Student: The target is a DUF5678 domain-containing protein from Chloroflexota: MGLQKIQAETVITLQTDLTQDLKKLAACQRVPPDEIVTIALRRYMRQLQEQKIQKEAKSFRAMHTELVKQYQGQVVAIHEGQVVDHDEDFTALHRRVRKRFGHTAVLLRRVGPDPERVLTFRSPRFERGGA
The starting minibinder is: MSKKETIEVFEVDLPKEVSKKLVKKVFGVEDGEARVYVEVNRENGKVKEVVMHIYLYDEDDNPSSVETIRLL

This is the structural model for those sequences.
Amino acid sequence: MGLQKIQAETVITLQTDLTQDLKKLAACQRVPPDEIVTIALRRYMRQLQEQKIQKEAKSFRAMHTELVKQYQGQVVAIHEGQVVDHDEDFTALHRRVRKRFGHTAVLLRRVGPDPERVLTFRSPRFERGGA
Amino acid sequence: MSKKETIEVFEVDLPKEVSKKLVKKVFGVEDGEARVYVEVNRENGKVKEVVMHIYLYDEDDNPSSVETIRLL
């Protein structure tokens, strides 16, 4: 007995011209069409998750002054621009966040004195940065 | 006058041993995988900013953190 699926098979309808192009590509690469779709979809979903993490990181930077007052040295979990959990232990926090949010991307970031690391090893302090 | 802004993103190919060292060094954890991107932002053809994003990925291939380092 393999891994038991809990949910039913999902059916998705593609445009006819896309289906034809997919079949040609699959034949060319000697790969089943559904594998091509799976790979492309996983890649797109990863991009969306990274975009969400970047958005949460922007929120982290915007509220960093308040985070330091309250959570310095701790790890915070940020979801939809809010601190939803925190812990001194990254692994413990990660486990709780994964249980609560599943595969939804939630930013886990330790609150240090600076919100963004800047390399200064060979440049003046005023070297250009974002706003 | 209109601004022309462009963003280029490059993925850095990391050996596994470097990835593990980055995870520990940057995030302070023993497990996971680092994925590193360099972003070059230009305004009117001139480089305005270069940043490096170090993502932490968990064992389920989900990003769980990012650290940003400004290079320029």

Tutor: Every structure and binding effect here is a prediction, with no measurement behind it.

Student: Is P63L+L72V predicted to bind worse than the starting design?

Tutor: No, about the same. In a binder loop, leucine keeps proline's contacts with target Q49, E50 and I53 and adds A105, so a moderate aliphatic side chain seems to fit. Binder position 72, on the last strand, has no lasting target contact either way. The start remains the working design.

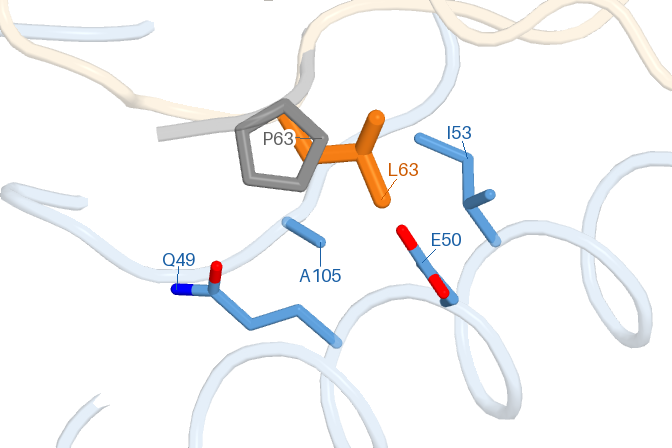
P63L near target Q49, E50, I53 and A105, with the old side chain gray, the new one orange and the target's residues blue. Each close-up shows one of several predicted models, with close polar atoms joined by dashes; a bond that most other predictions lack is treated as absent in the text.

Student: What is the predicted verdict on Y55N+I69E: tighter, looser or the same?

Tutor: Looser. On the binder's third strand, Y55 covers target helix residues E50, I53 and Q54 and hydrogen-bonds to Q54, whereas asparagine only grazes E50 and Q54. On the last strand, E69 trades isoleucine's contact with target R117 for V118 and a hydrogen bond to L119's backbone. Losing the broad ring is a plausible cause, though either change could contribute.

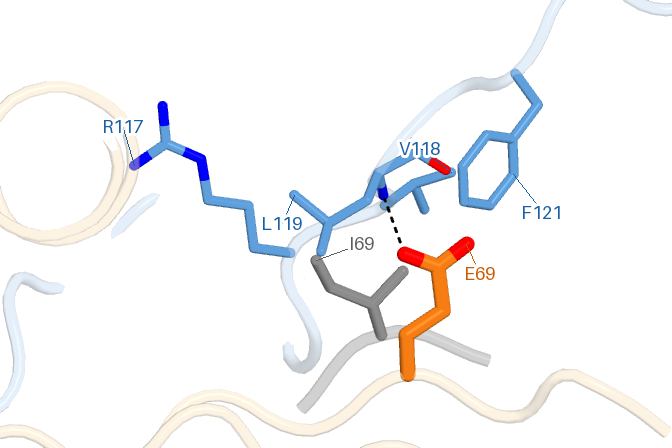
I69E near target R117, V118, L119 and F121.

Student: True or false: K48G+P63Y is expected to bind less tightly than the working design.

Tutor: True, far less tightly, and with no reliable placement on the target. Tyrosine may be too bulky where binder P63 nestles against target Q49, E50 and I53. Binder K48 has no steady target contact, but glycine could destabilize its strand.

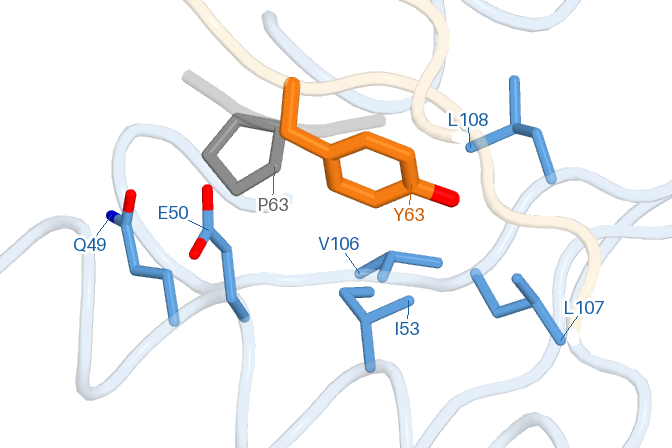
P63Y with target Q49, E50, I53, V106, L107 and L108.

Student: After E59M+P63W, how well should the binder bind?

Tutor: Probably far less well, and again the complex is too uncertain to read contacts from. Binder loop residue E59 only brushes target H94, so I suspect the tryptophan. Both large aromatics at binder position 63 accompany steep losses, while leucine is tolerated, which suggests limited room.

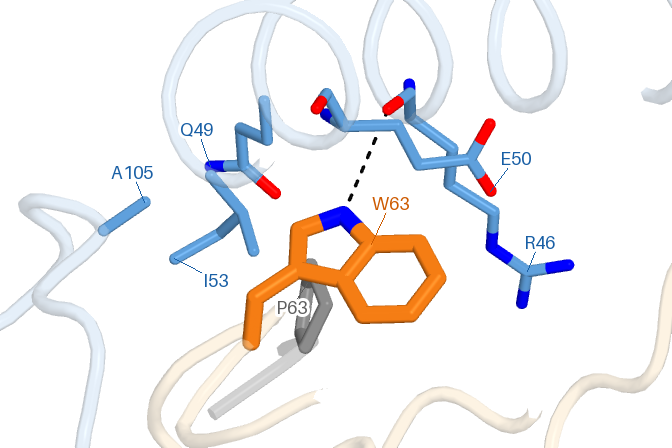
P63W with target R46, Q49, E50, I53 and A105.

Student: Does Y57E+N62F improve predicted binding, or is it a liability?

Tutor: It's a liability. Y57, on the binder's third strand, rests against target R46 and E50 and hydrogen-bonds to E50. Glutamate gives that up and puts a negative charge near E50, likely a repulsion. In the binder loop, F62 replaces hydrogen bonds to target Q49 and H103 with packing against them, but its own effect can't be separated.

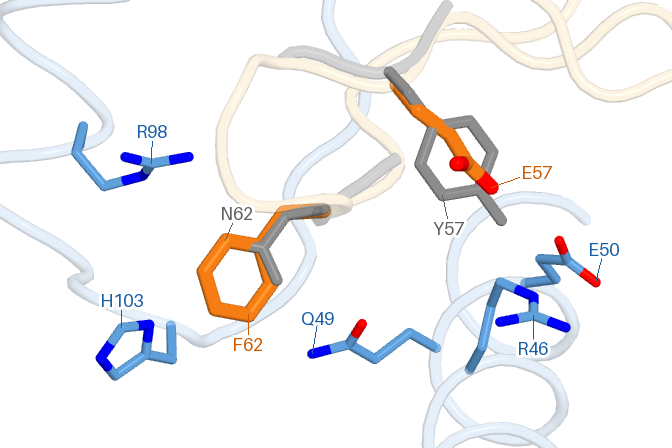
Y57E+N62F near target R46, Q49, E50, R98 and H103.

Student: Is Y55K+D60E a worse binder in the predictions?

Tutor: Yes, far worse, with no trustworthy binding arrangement. Binder loop residue D60 has no steady target contact, and its change is conservative, so suspicion falls on losing Y55. Lysine might pair with target E50, but a flexible chain is a poor substitute for a ring spanning E50, I53 and Q54.

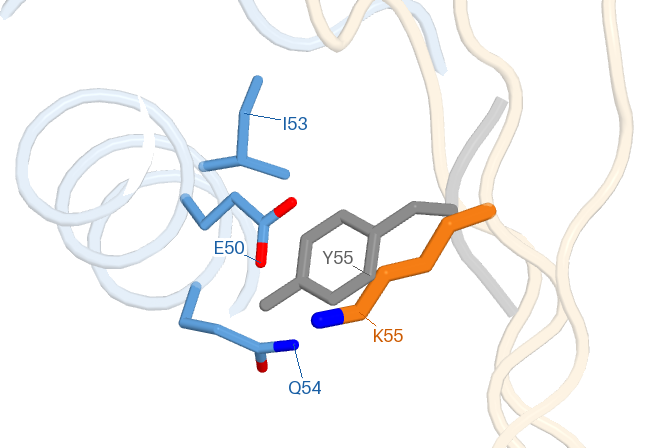
Y55K with target E50, I53 and Q54.

Student: Your verdict on N62I: tighter, looser or the same?

Tutor: Tighter, as modelled. The binder's asparagine hydrogen-bonds to target Q49 and H103, while isoleucine settles against R98, H103 and A105. Alanine, a histidine ring and arginine's hydrocarbon stem all offer surface to a nonpolar side chain, and covering it apparently outweighs the lost bonds. This lone change earns the credit and enters the working design.

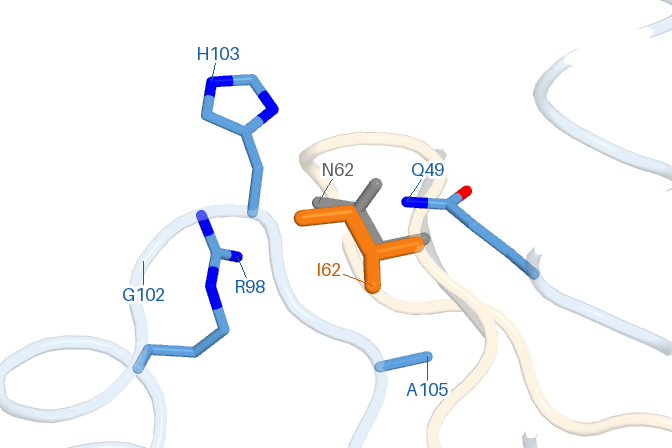
N62I near target Q49, R98, G102, H103 and A105.

Student: True or false: Y37M+S65D should bind less tightly than the working design.

Tutor: False; it is predicted to bind more tightly. On the binder's last strand, S65 hydrogen-bonds to the backbone of target L108. Aspartate instead lies against L107 and R109 and forms salt bridges with R109 and R117, while binder E67 loses its bridge to R109. On the second strand, M37 gives up tyrosine's hydrogen bond to target E50 and hardly reaches it. An acid between arginines is the likelier source of the gain, but the changes come together, and both are kept.

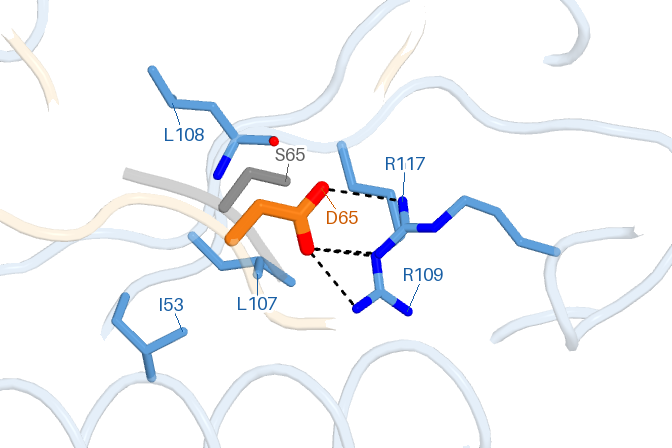
S65D near target I53, L107, L108, R109 and R117.

Student: How well is the binder expected to bind after D58E+E67P?

Tutor: Probably far less well, and no dependable complex emerges. In the working design, binder loop residue D58 hydrogen-bonds to target H94 and pairs with R98, a geometry that a longer acid might spoil. Binder E67 pairs with target R117 and touches L119. Proline removes that charge and a backbone NH, and could distort the last strand. Either change might be responsible.

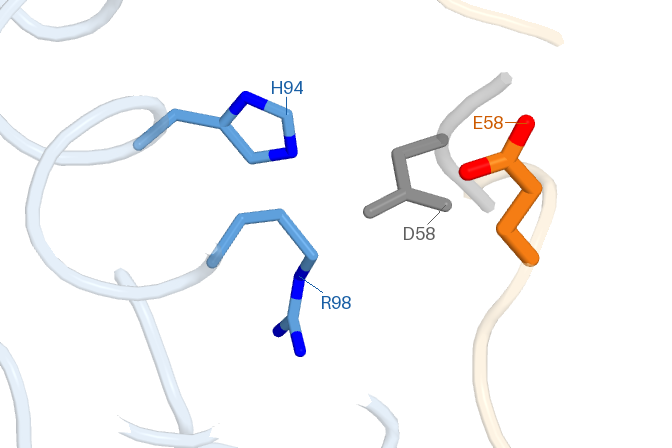
D58E laid onto the working design's pose, near target H94 and R98.

Student: Is E59Q a predicted improvement or a liability?

Tutor: Neither; it's neutral. The binder's glutamate only skims target H94, and glutamine makes no lasting contact, so this charge seems dispensable. We keep E59.

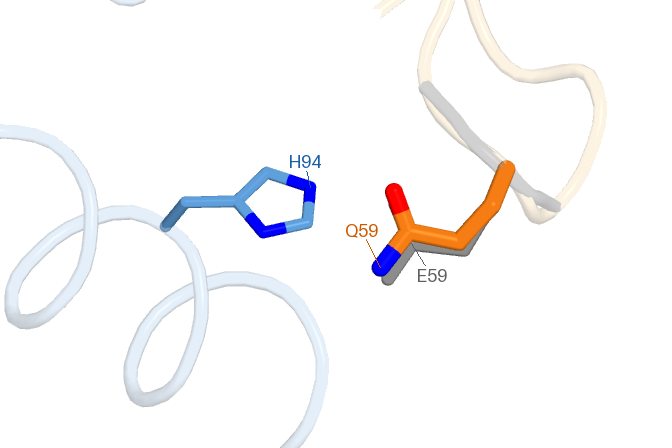
E59Q near target H94.

Student: Does Y55D+E67D come out as a worse binder?

Tutor: Yes, it is predicted to bind worse. Binder D55 loses tyrosine's contact and hydrogen bond with target Q54 and sets a like charge against E50. Binder D67 keeps the salt bridge to target R117 but no longer touches L119. Asparagine, lysine and aspartate at binder position 55 all appear in weaker mutants, which points to the tyrosine's value, although each has a companion change.

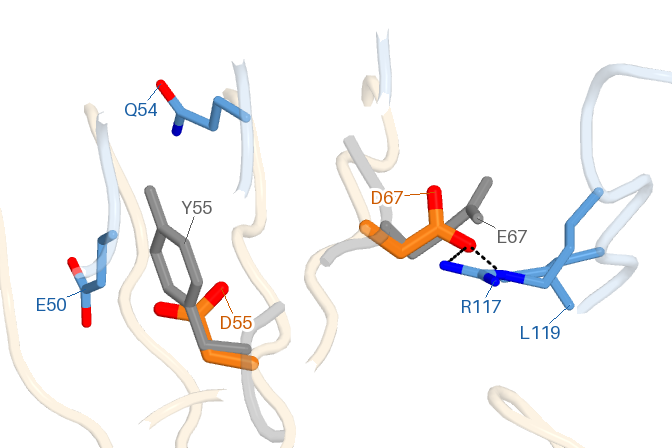
Y55D+E67D near target E50, Q54, R117 and L119.

Student: Is L22V+I62L modelled as tighter, looser or the same?

Tutor: The same, roughly. Binder L62 still lies against target R98 and H103, exchanging A105 for Q49 and T104, so either aliphatic shape seems to serve. In the binder's helix, V22 loses leucine's contact with target F121 at no evident net cost. The working design stays as it is.

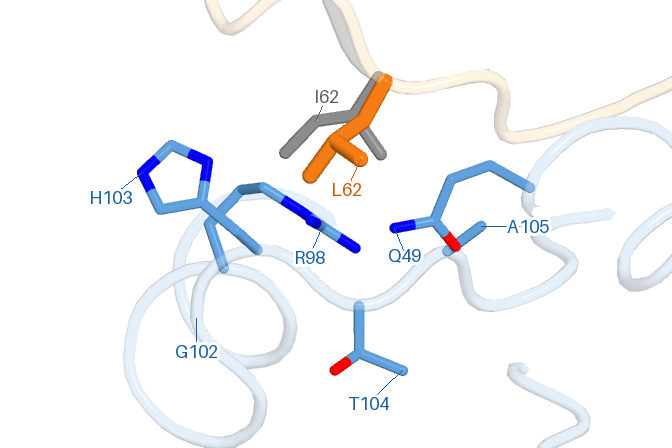
I62L near target Q49, R98, G102, H103, T104 and A105.

Student: True or false: F27E weakens predicted binding.

Tutor: True. F27, in the binder's helix, leans on target R117. Glutamate instead meets F90 and R110, forming a salt bridge with R110, while binder V66 loses its backbone hydrogen bond to R117. The new charge pair apparently doesn't repay the loss of the ring and the contacts around R117.

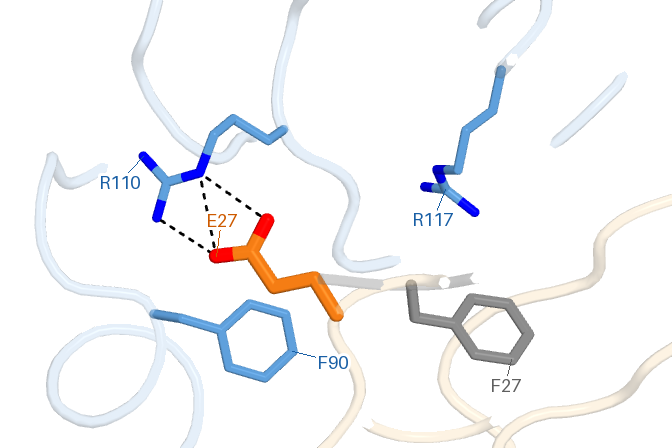
F27E near target F90, R110 and R117.

Student: After M37V+D65G, what binding should we expect?

Tutor: Probably weaker than before. Binder G65 loses the salt bridges to target R109 and R117 and only grazes I53, L107 and L108; glycine may also loosen the strand. At binder position 37, a faint contact with target E50 disappears. This supports the aspartate's importance, though position 37 again changes alongside it.

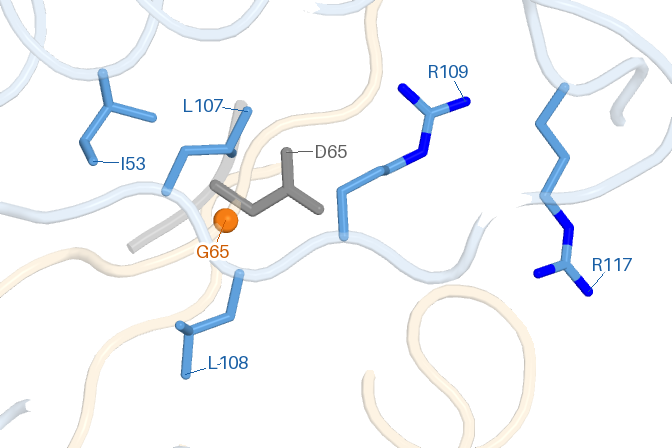
D65G near target I53, L107, L108, R109 and R117.

Student: Does K25P help or hurt in the predictions?

Tutor: Neither; it's about neutral. K25, in the binder's helix, rests on target F121, while proline only brushes T120. That contact seems expendable, as the L22V mutant also suggests. Proline often disrupts helices, and the contacts don't explain why it is tolerated here. We keep K25.

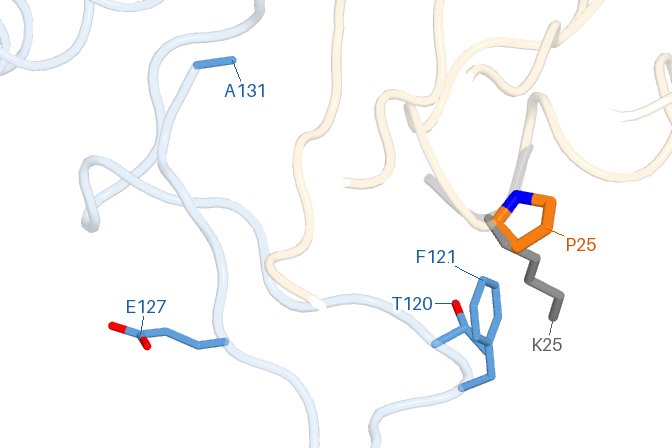
K25P with target T120, F121, E127 and A131.

Student: Is P63A+T68N predicted to bind worse than the working design?

Tutor: No, it binds better in the model. Binder A63 gives up proline's packing against target Q49, E50 and I53 but makes a backbone hydrogen bond to Q49, plausibly because alanine has the NH that proline lacks. On the last strand, N68 hydrogen-bonds to target Q54, where threonine has no steady contact. Binder D61 also gains a backbone bond to Q49, and binder H53 regains a bond to Q54. These polar contacts may explain the gain, but neither change is isolated. Both are kept.

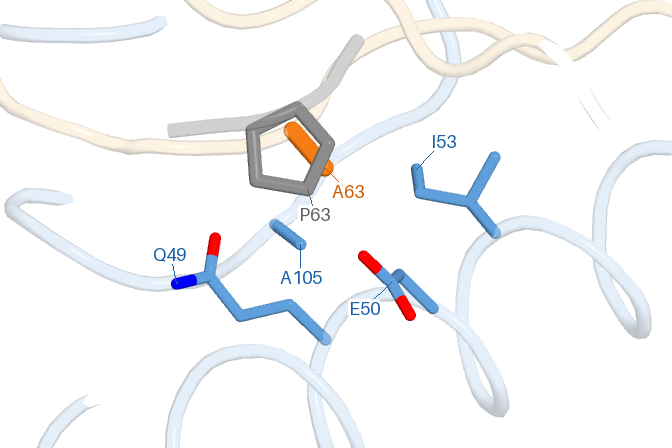
P63A near target Q49, E50, I53 and A105.

Student: Which design is best overall?

Tutor: That one, carrying Y37M+N62I+P63A+S65D+T68N. It is predicted to bind far better than the start, with a confidently modelled interface: MSKKETIEVFEVDLPKEVSKKLVKKVFGVEDGEARVMVEVNRENGKVKEVVMHIYLYDEDDIASDVENIRLL

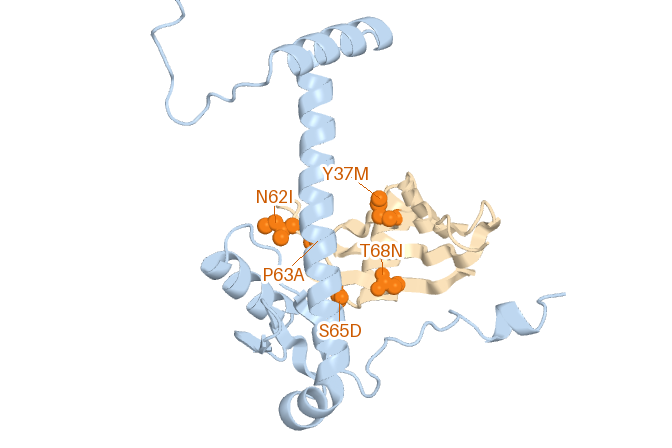
The final complex, with the target pale blue, the binder pale orange and side chains that differ from the start as orange spheres.

Student: What does this target want from a binder?

Tutor: The predictions favor tyrosines at binder positions 55 and 57, lying across the target helix at R46, E50 and Q54, with hydrogen-bonding partners for Q54 at positions 53 and 68. In the binder loop, they favor an aliphatic side chain at 62 against target R98, H103 and A105, a small residue at 63 beside target Q49, and keeping D58 against target H94.

Along the binder's last strand, S64 and V66 make backbone hydrogen bonds to the target, while acids at 65 and 67 suit target R109 and R117. Binder F27 is worth keeping against R117 too.

The predictions disfavor acids at binder positions 55 and 57 near target E50, glutamate at 27, large aromatics at 63, and glycine at 65 or proline at 67. Only the gain from N62I and the loss from F27E trace to single changes, so the other preferences are more tentative.